Interviewer: How does the starting design, a 64-residue minibinder, sit on translation initiation factor IF-3 from Anaplasmataceae?

Target: MKTKKFSNKNKINEMITAKKVKLVDQNSVMIGVVDIEEALSRAKAVNLDLVEIVHDDQYPLCKIFDYSKYRYSHKKKISDSKKKQKTIIVKELKFKLNIGDNDYNVKLNMLRGFIERGDKVKISLRFIGREILHPEVGMEIIERLIRDTADIAKPENLPKKEGNIINMVLTAK

Starting binder: SREERIRWVLEIARKILRILERWVLGFLEANREEFSPEERRRIYREAMREYRRWTREWIREMLA

The predicted pose of the binder on its target:
């Protein structure tokens, strides 16, 4: 059976209707939530496109890259020699339910760096005390991480609960 | 009251199950090329069975 791609066409540049977006820059660094005008300005400054990767009712994930090359350079076999000789390591990042946006973004950019080096990242989220009353809060953090890395990573397996810890491994797409 | 607690627990449980189903569907979409259609249906069924069990266990803990 023929496998269907996630999207036929991405919204680019002025086609993006959201007022604010989560921006990943041309160096694959998560900048965070910015106004659409700022995101467009950054893309123009480097002569690249602003591309909506993941739709979201609140803040869609947008990435700055050359969309024309991406569209015409369809999926390529990875036979490049640059991937040879790397040892894959599993890095661990621990998250708390009450993580603030700054600490989240620091860890997110660490996560993105590990994935780009070819490492896998184990996400661990521990529920402490009364936090067990609100599992949805922790699960939303897991979902946020999946969405914020959807351009470069995917879950290796479905998230697992082990006691009061939710574990998930992210790997390169 | 107990009725209010039960209502709150069930409301959260519905939210949990929506998130869990999104995880399963997202996982299957991200790995679309890895599985046949029959394997995808089996994975969905088995994953949702496990995730519904998680949710029931959580409900029991909250209402104990």
């Amino acid at each position: 059976m023929k496998t269907k791609k996630f999207s036929n066409k991405n919204k680019i540049n002025e086609m993006i209707t959201a007022k604010k977006v989560k921006l990943v820059d041309q160096n694959s660094v998560m900048i965070g939530v910015v106004d659409i005008e700022e995101a467009l300005s950054r893309a123009k400054a480097v002569n690249l496109d602003l591309v909506e990767i993941v739709h979201d009712d609140q803040y869609p994930l947008c990435k700055i890259f050359d969309y024309s090359k991406y569209r015409y350079s369809h999926k390529k076999k990875i036979s490049d020699s640059k991937k040879k000789q790397k040892t894959i390591i599993v890095k661990e990042l621990k998250f708390k339910l009450n993580i603030g946006d700054n600490d989240y973004n620091v860890k997110l950019n660490m996560l993105r760096g590990f994935i780009e080096r070819g490492d896998k990242v184990k996400i661990s989220l521990r529920f402490i005390g009364r936090e067990i009353l609100h599992p949805e809060v922790g699960m939303e953090i897991i979902e946020r991480l999946i969405r914020d890395t959807a351009d470069i990573a995917k879950p290796e397996n479905l998230p697992k609960k082990e006691g009061n810890i939710i574990n998930m491994v992210l790997t390169a797409k | 009251s107990r009725e209010e607690r039960i209502r709150w627990v069930l409301e959260i449980a519905r939210k949990i199950l929506r998130i869990l189903e999104r995880w399963v569907l997202g996982f299957l979409e991200a790995n679309r090329e890895e599985f046949s259609p029959e394997e995808r249906r089996r994975i969905y069924r088995e994953a949702m069975r496990e995730y519904r069990r998680w949710t029931r266990e959580w409900i029991r803990e909250m209402l104990a």

Designer: Its first helix lies along the target's P135, E136, M139 and E143 and reaches the loop around L158. Its second meets target I132, L133, P159 and K161. All structures and outcomes here are computed predictions, untested by experiment.

Interviewer: Binder R5, in the first helix, has no steady target contact. Is R5Y beneficial?

Designer: It is predicted to be inconsequential. The tyrosine only grazes target L133, probably too lightly to matter.

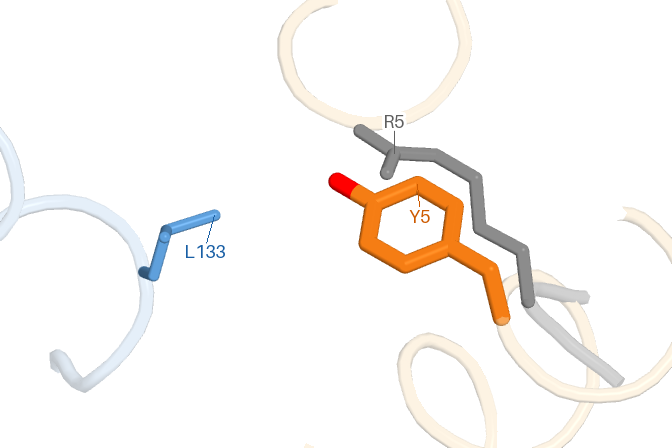
R5Y near target L133, with the old side chain gray, the new one orange and target residues blue. Throughout, dashed lines are the polar contacts of just the one model drawn; the text follows the consensus of the predictions, so the two can differ.

Interviewer: K15, in the same helix, rests against target E136. Where does K15N stand against the working design?

Designer: Far behind in predicted binding. Asparagine loses the contact, and the binder shifts to meet target S28, I53 and Y70. A long, positive side chain may help hold it beside the acidic E136.

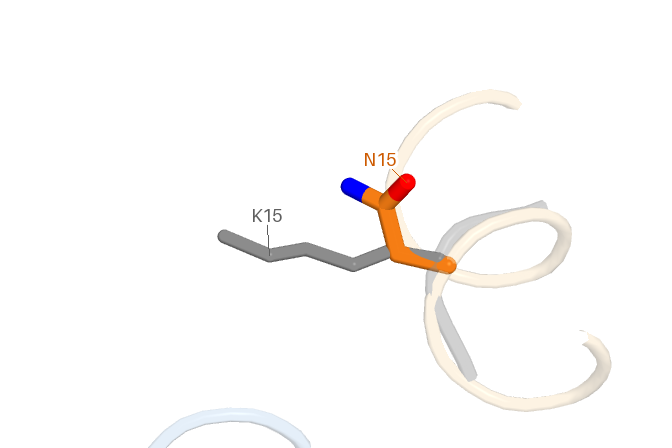
K15N, with the old binder laid onto the new pose and no target residue close enough to draw.

Interviewer: Binder I12 packs against target P135 and E136. How would you categorise I12L?

Designer: Affinity-reducing, by prediction. Leucine keeps P135 but loses E136, despite extra packing by binder W58. Isoleucine branches closer to the backbone, which may fit this spot better.

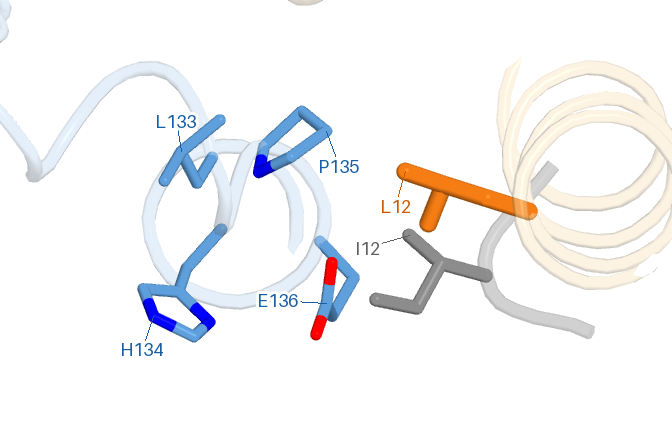
I12L beside target L133, H134, P135 and E136.

Interviewer: One turn along, I16 touches target P135 and M139. Will I16M let the binder engage more strongly?

Designer: Yes, more strongly in the prediction, so it joins the working design. Methionine keeps both partners, and binder W54 gains target I166. The flexible, unbranched chain may settle better against this nonpolar patch.

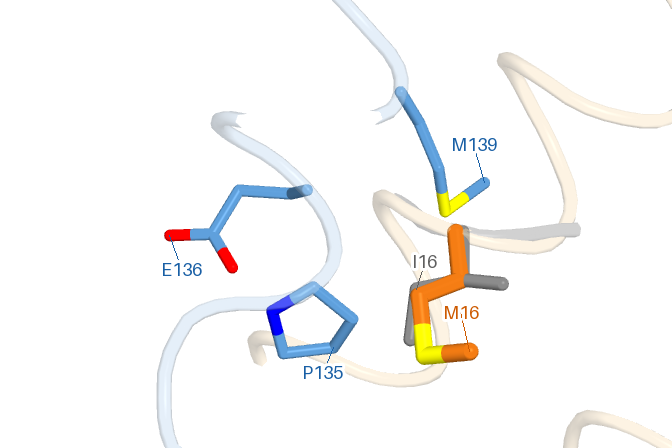
I16M with target P135, E136 and M139.

Interviewer: Binder W8 now leans on target L133. Does W8F benefit the interaction?

Designer: No, the computed effect is negligible. Phenylalanine meets target H134 instead, apparently trading one edge contact for another.

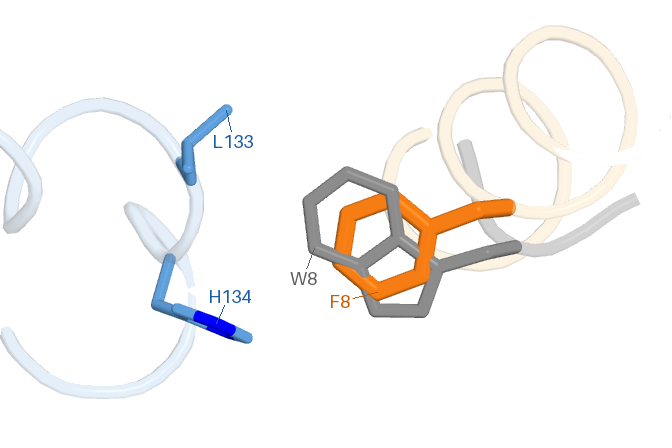
W8F next to target L133 and H134.

Interviewer: E11, in the first helix, has no lasting target partner. Where does E11R place?

Designer: Level with the working design in modelled binding. Arginine finds no partner either, which likely explains why reversing the charge matters little.

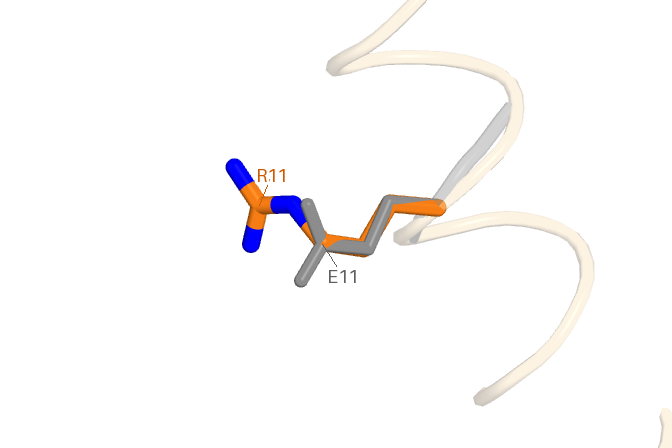
E11R, with no target residue near enough to draw.

Interviewer: In the second helix, W54 covers target M139, K161 and I166. Which category fits W54D?

Designer: It is predicted to reduce affinity. Aspartate holds none of those contacts, even with a lysine there to attract it. The site seems to need a broad nonpolar surface.

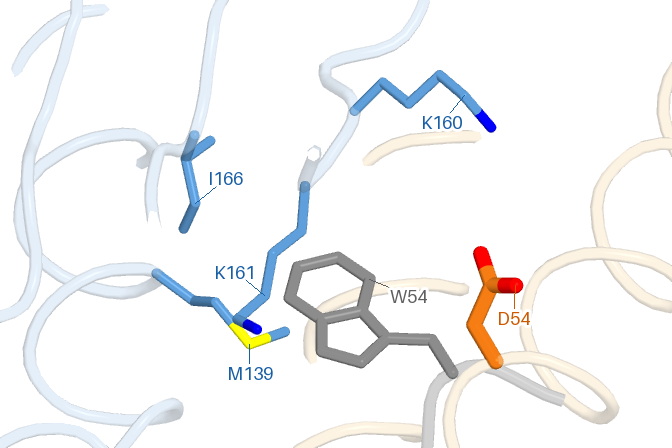
W54D with target M139, K160, K161 and I166.

Interviewer: Binder I19 lies against target E136, M139 and E140. Does I19P give a stronger hold?

Designer: No, a far weaker one is expected. Proline keeps only M139, and binder I12 loses target P135 and E136, though W58 gains contacts. Proline cannot donate a backbone hydrogen bond, so it probably distorts the first helix.

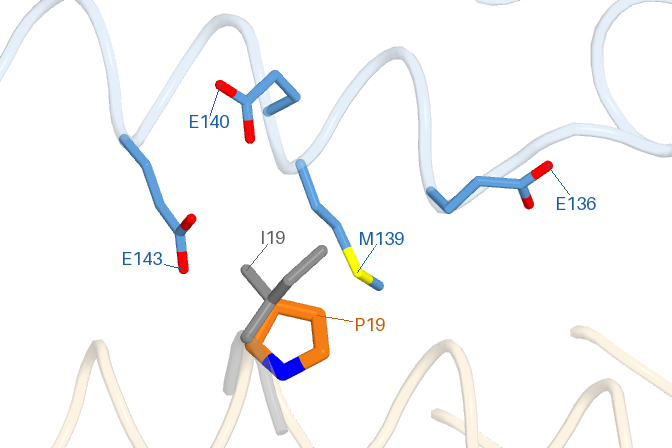
I19P facing target E136, M139, E140 and E143.

Interviewer: Binder W58 hydrogen-bonds to the backbone of target I132 and packs against L133 and P135. Is W58L helpful?

Designer: No, it is predicted to be highly detrimental. Leucine retains only P135 and has no donor for that bond. Binder W8, I12 and I19 also lose contacts, suggesting that the tryptophan steadies this whole end.

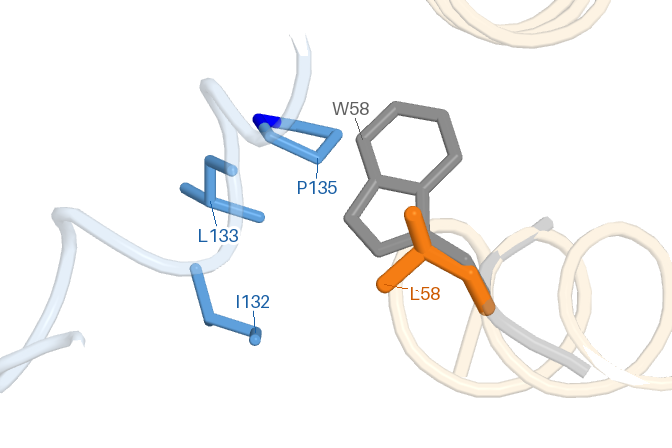
W58L beside target I132, L133 and P135.

Interviewer: Near the end of that helix, M62 touches target I132 and L133. How does M62I compare?

Designer: The prediction puts it level with the working design. Isoleucine keeps only L133, so the I132 contact looks dispensable.

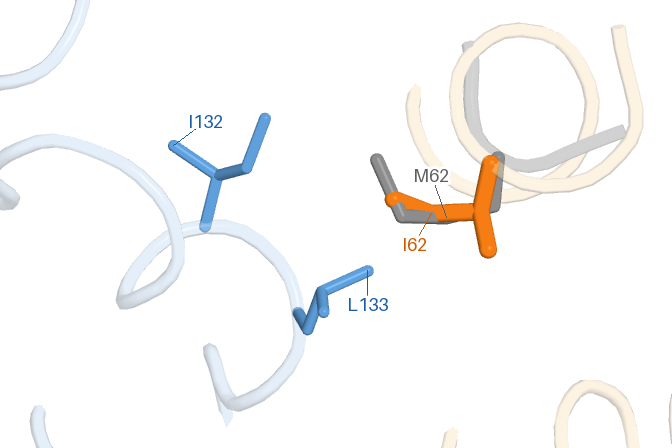
M62I with target I132 and L133.

Interviewer: In the first helix, L20 presses on target M139. How do you class L20A?

Designer: As affinity-enhancing in the prediction, and it is carried forward with I16M. Alanine only brushes M139, while binder W23 loses target E143 and M62 loses I132. Those losses don't explain the gain; perhaps alanine relieves crowding or favors the helix.

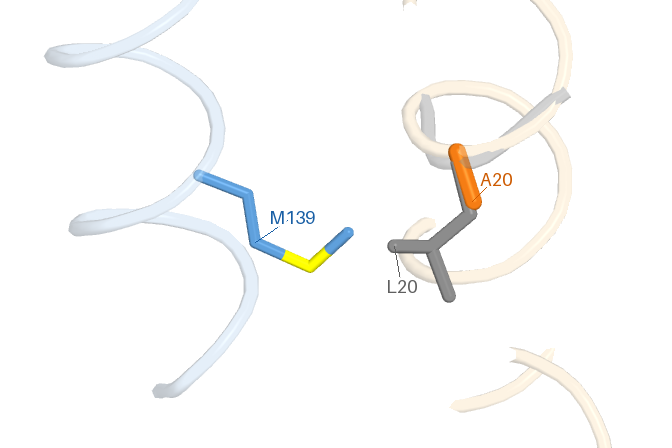
L20A near target M139.

Interviewer: Binder E33 skims target K5. Will E33K tighten the interaction?

Designer: No, predicted binding is about as strong. Lysine has no steady contact, and the original touch was probably too faint to count.

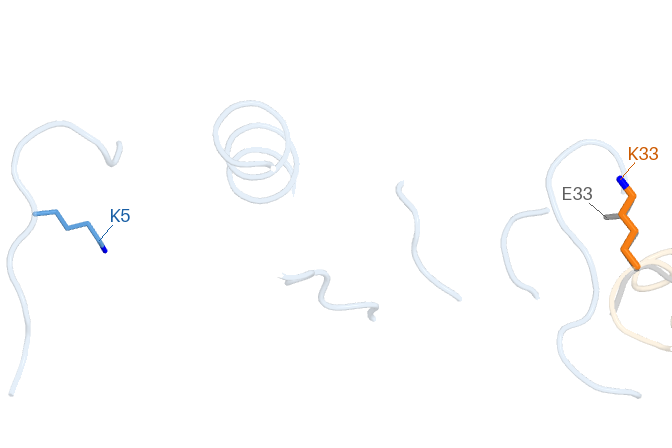
E33K near target K5.

Interviewer: Binder M16 sits on target P135 and M139. Is M16F an advantage?

Designer: No, a large disadvantage is predicted. Phenylalanine keeps only M139, and neighbouring contacts rearrange, with binder W23 losing target I166 and W54 losing M139. A rigid ring seems too bulky where methionine can bend.

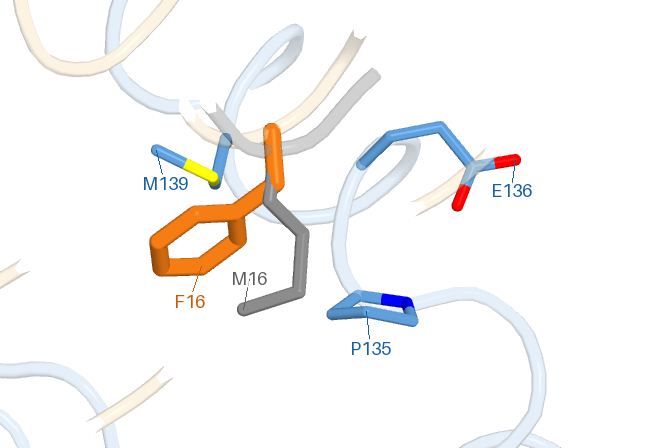
M16F with target P135, E136 and M139.

Interviewer: Binder I12 still contacts target P135 and E136. Where does I12Q fall?

Designer: Behind the working design in computed binding. Glutamine loses P135 and scarcely reaches E136. Taken with leucine, that suggests both nonpolar character and shape matter here.

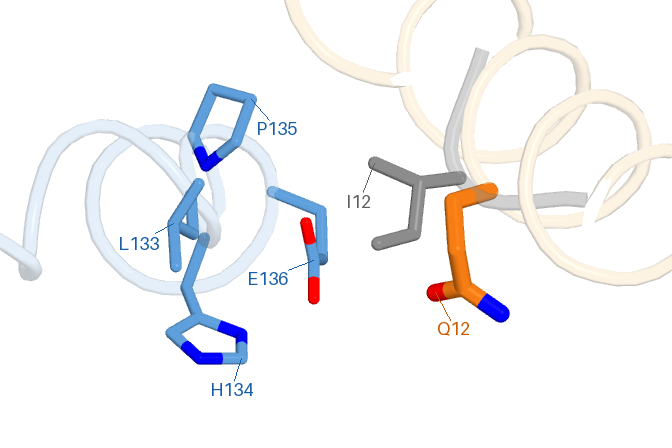
I12Q beside target L133, H134, P135 and E136.

Interviewer: Binder W23 nestles among target M139, I142, P159 and I166. What is the verdict on W23F?

Designer: Affinity-neutral, as modelled, so tryptophan stays. Phenylalanine gives up I166, keeps the others and adds target E143 and I146. Either ring appears able to fill this largely hydrophobic site.

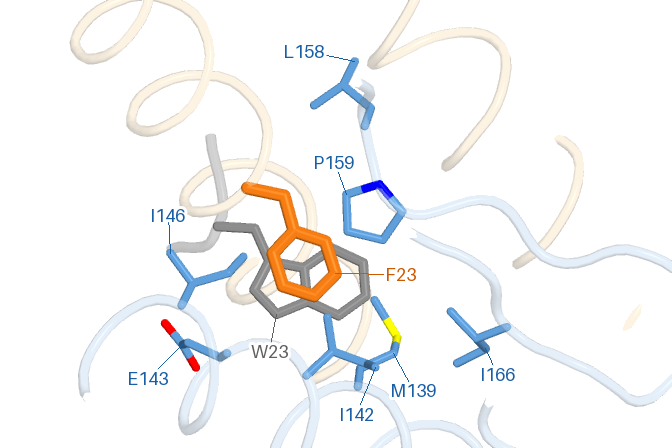
W23F among target M139, I142, E143, I146, L158, P159 and I166.

Interviewer: Binder W58 retains its bond to the target's I132 backbone and its packing against L133 and P135. Does W58I strengthen engagement?

Designer: No, it is expected to weaken it. Like leucine, isoleucine reaches only P135. Being hydrophobic seems insufficient, though these swaps cannot separate the value of the ring from that of its hydrogen bond.

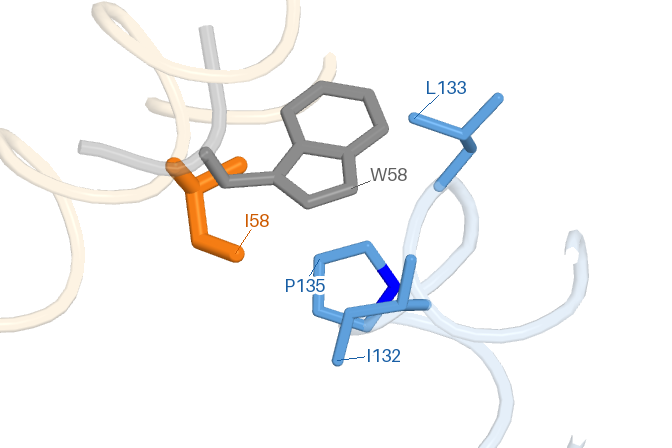
W58I beside target I132, L133 and P135.

Interviewer: Binder E33 has only that faint touch on target K5. Is there a benefit in E33L?

Designer: No appreciable effect is predicted. Leucine forms no stable contact, and with acidic, basic and nonpolar residues faring alike, the position looks peripheral.

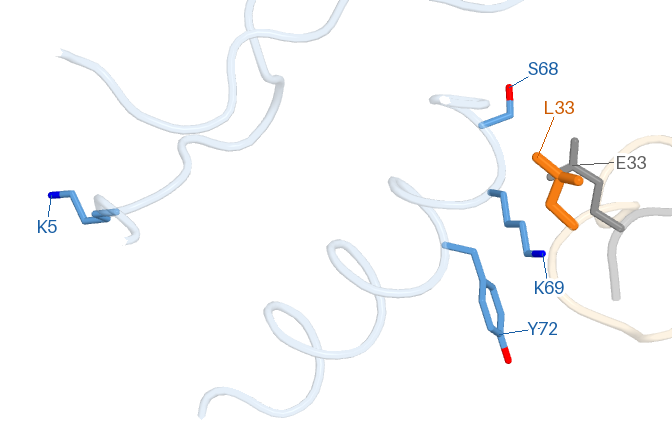
E33L with target K5, S68, K69 and Y72.

Interviewer: Binder K15 lies against target E136. Where does K15R stand?

Designer: Level with the working design in predicted binding, so lysine stays. Arginine keeps the packing and adds salt bridges to target E136 and E140. Their benefit may be offset by the cost of displacing water.

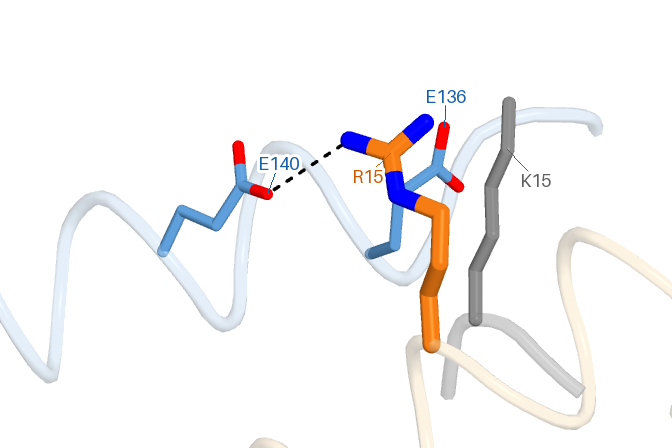
K15R with target E136 and E140.

Interviewer: Which design comes out best overall?

Designer: The one with I16M+L20A, predicted to bind far better than the start, with a confidently modelled interface.

Final binder: SREERIRWVLEIARKMLRIAERWVLGFLEANREEFSPEERRRIYREAMREYRRWTREWIREMLA

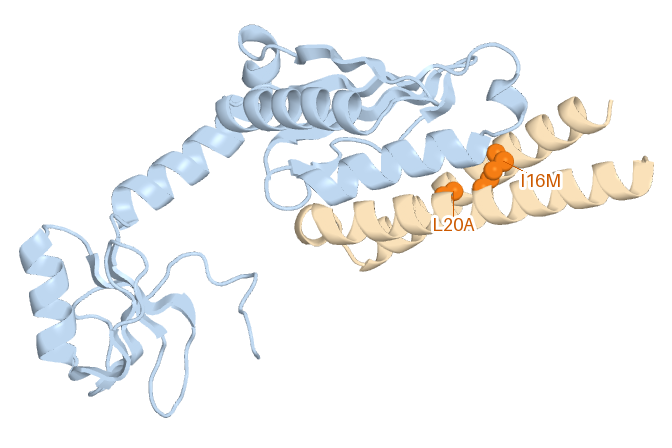
The final complex, with the target pale blue, the binder pale orange and the I16M+L20A side chains as orange spheres.

Interviewer: What does this target want from a binder?

Designer: The predictions favor a close nonpolar fit around target P135 and M139: isoleucine at binder positions 12 and 19, flexible methionine at 16, small alanine at 20 and an aromatic ring at 23. They favor tryptophan at 54, against target K161 and I166, and at 58, where it bonds to the target backbone. Position 15 suits lysine or arginine beside target E136.

Binder R22, N31, E34 and Y51 add polar links, and V24 and F27 pack against target L158, but no variant probes them. Positions 5, 8, 11, 33 and 62 tolerate the swaps tried. The predictions argue against proline at 19, a bulky ring at 16, leucine or glutamine at 12, asparagine at 15, and trading the tryptophans at 54 and 58 for small acidic or aliphatic side chains, respectively.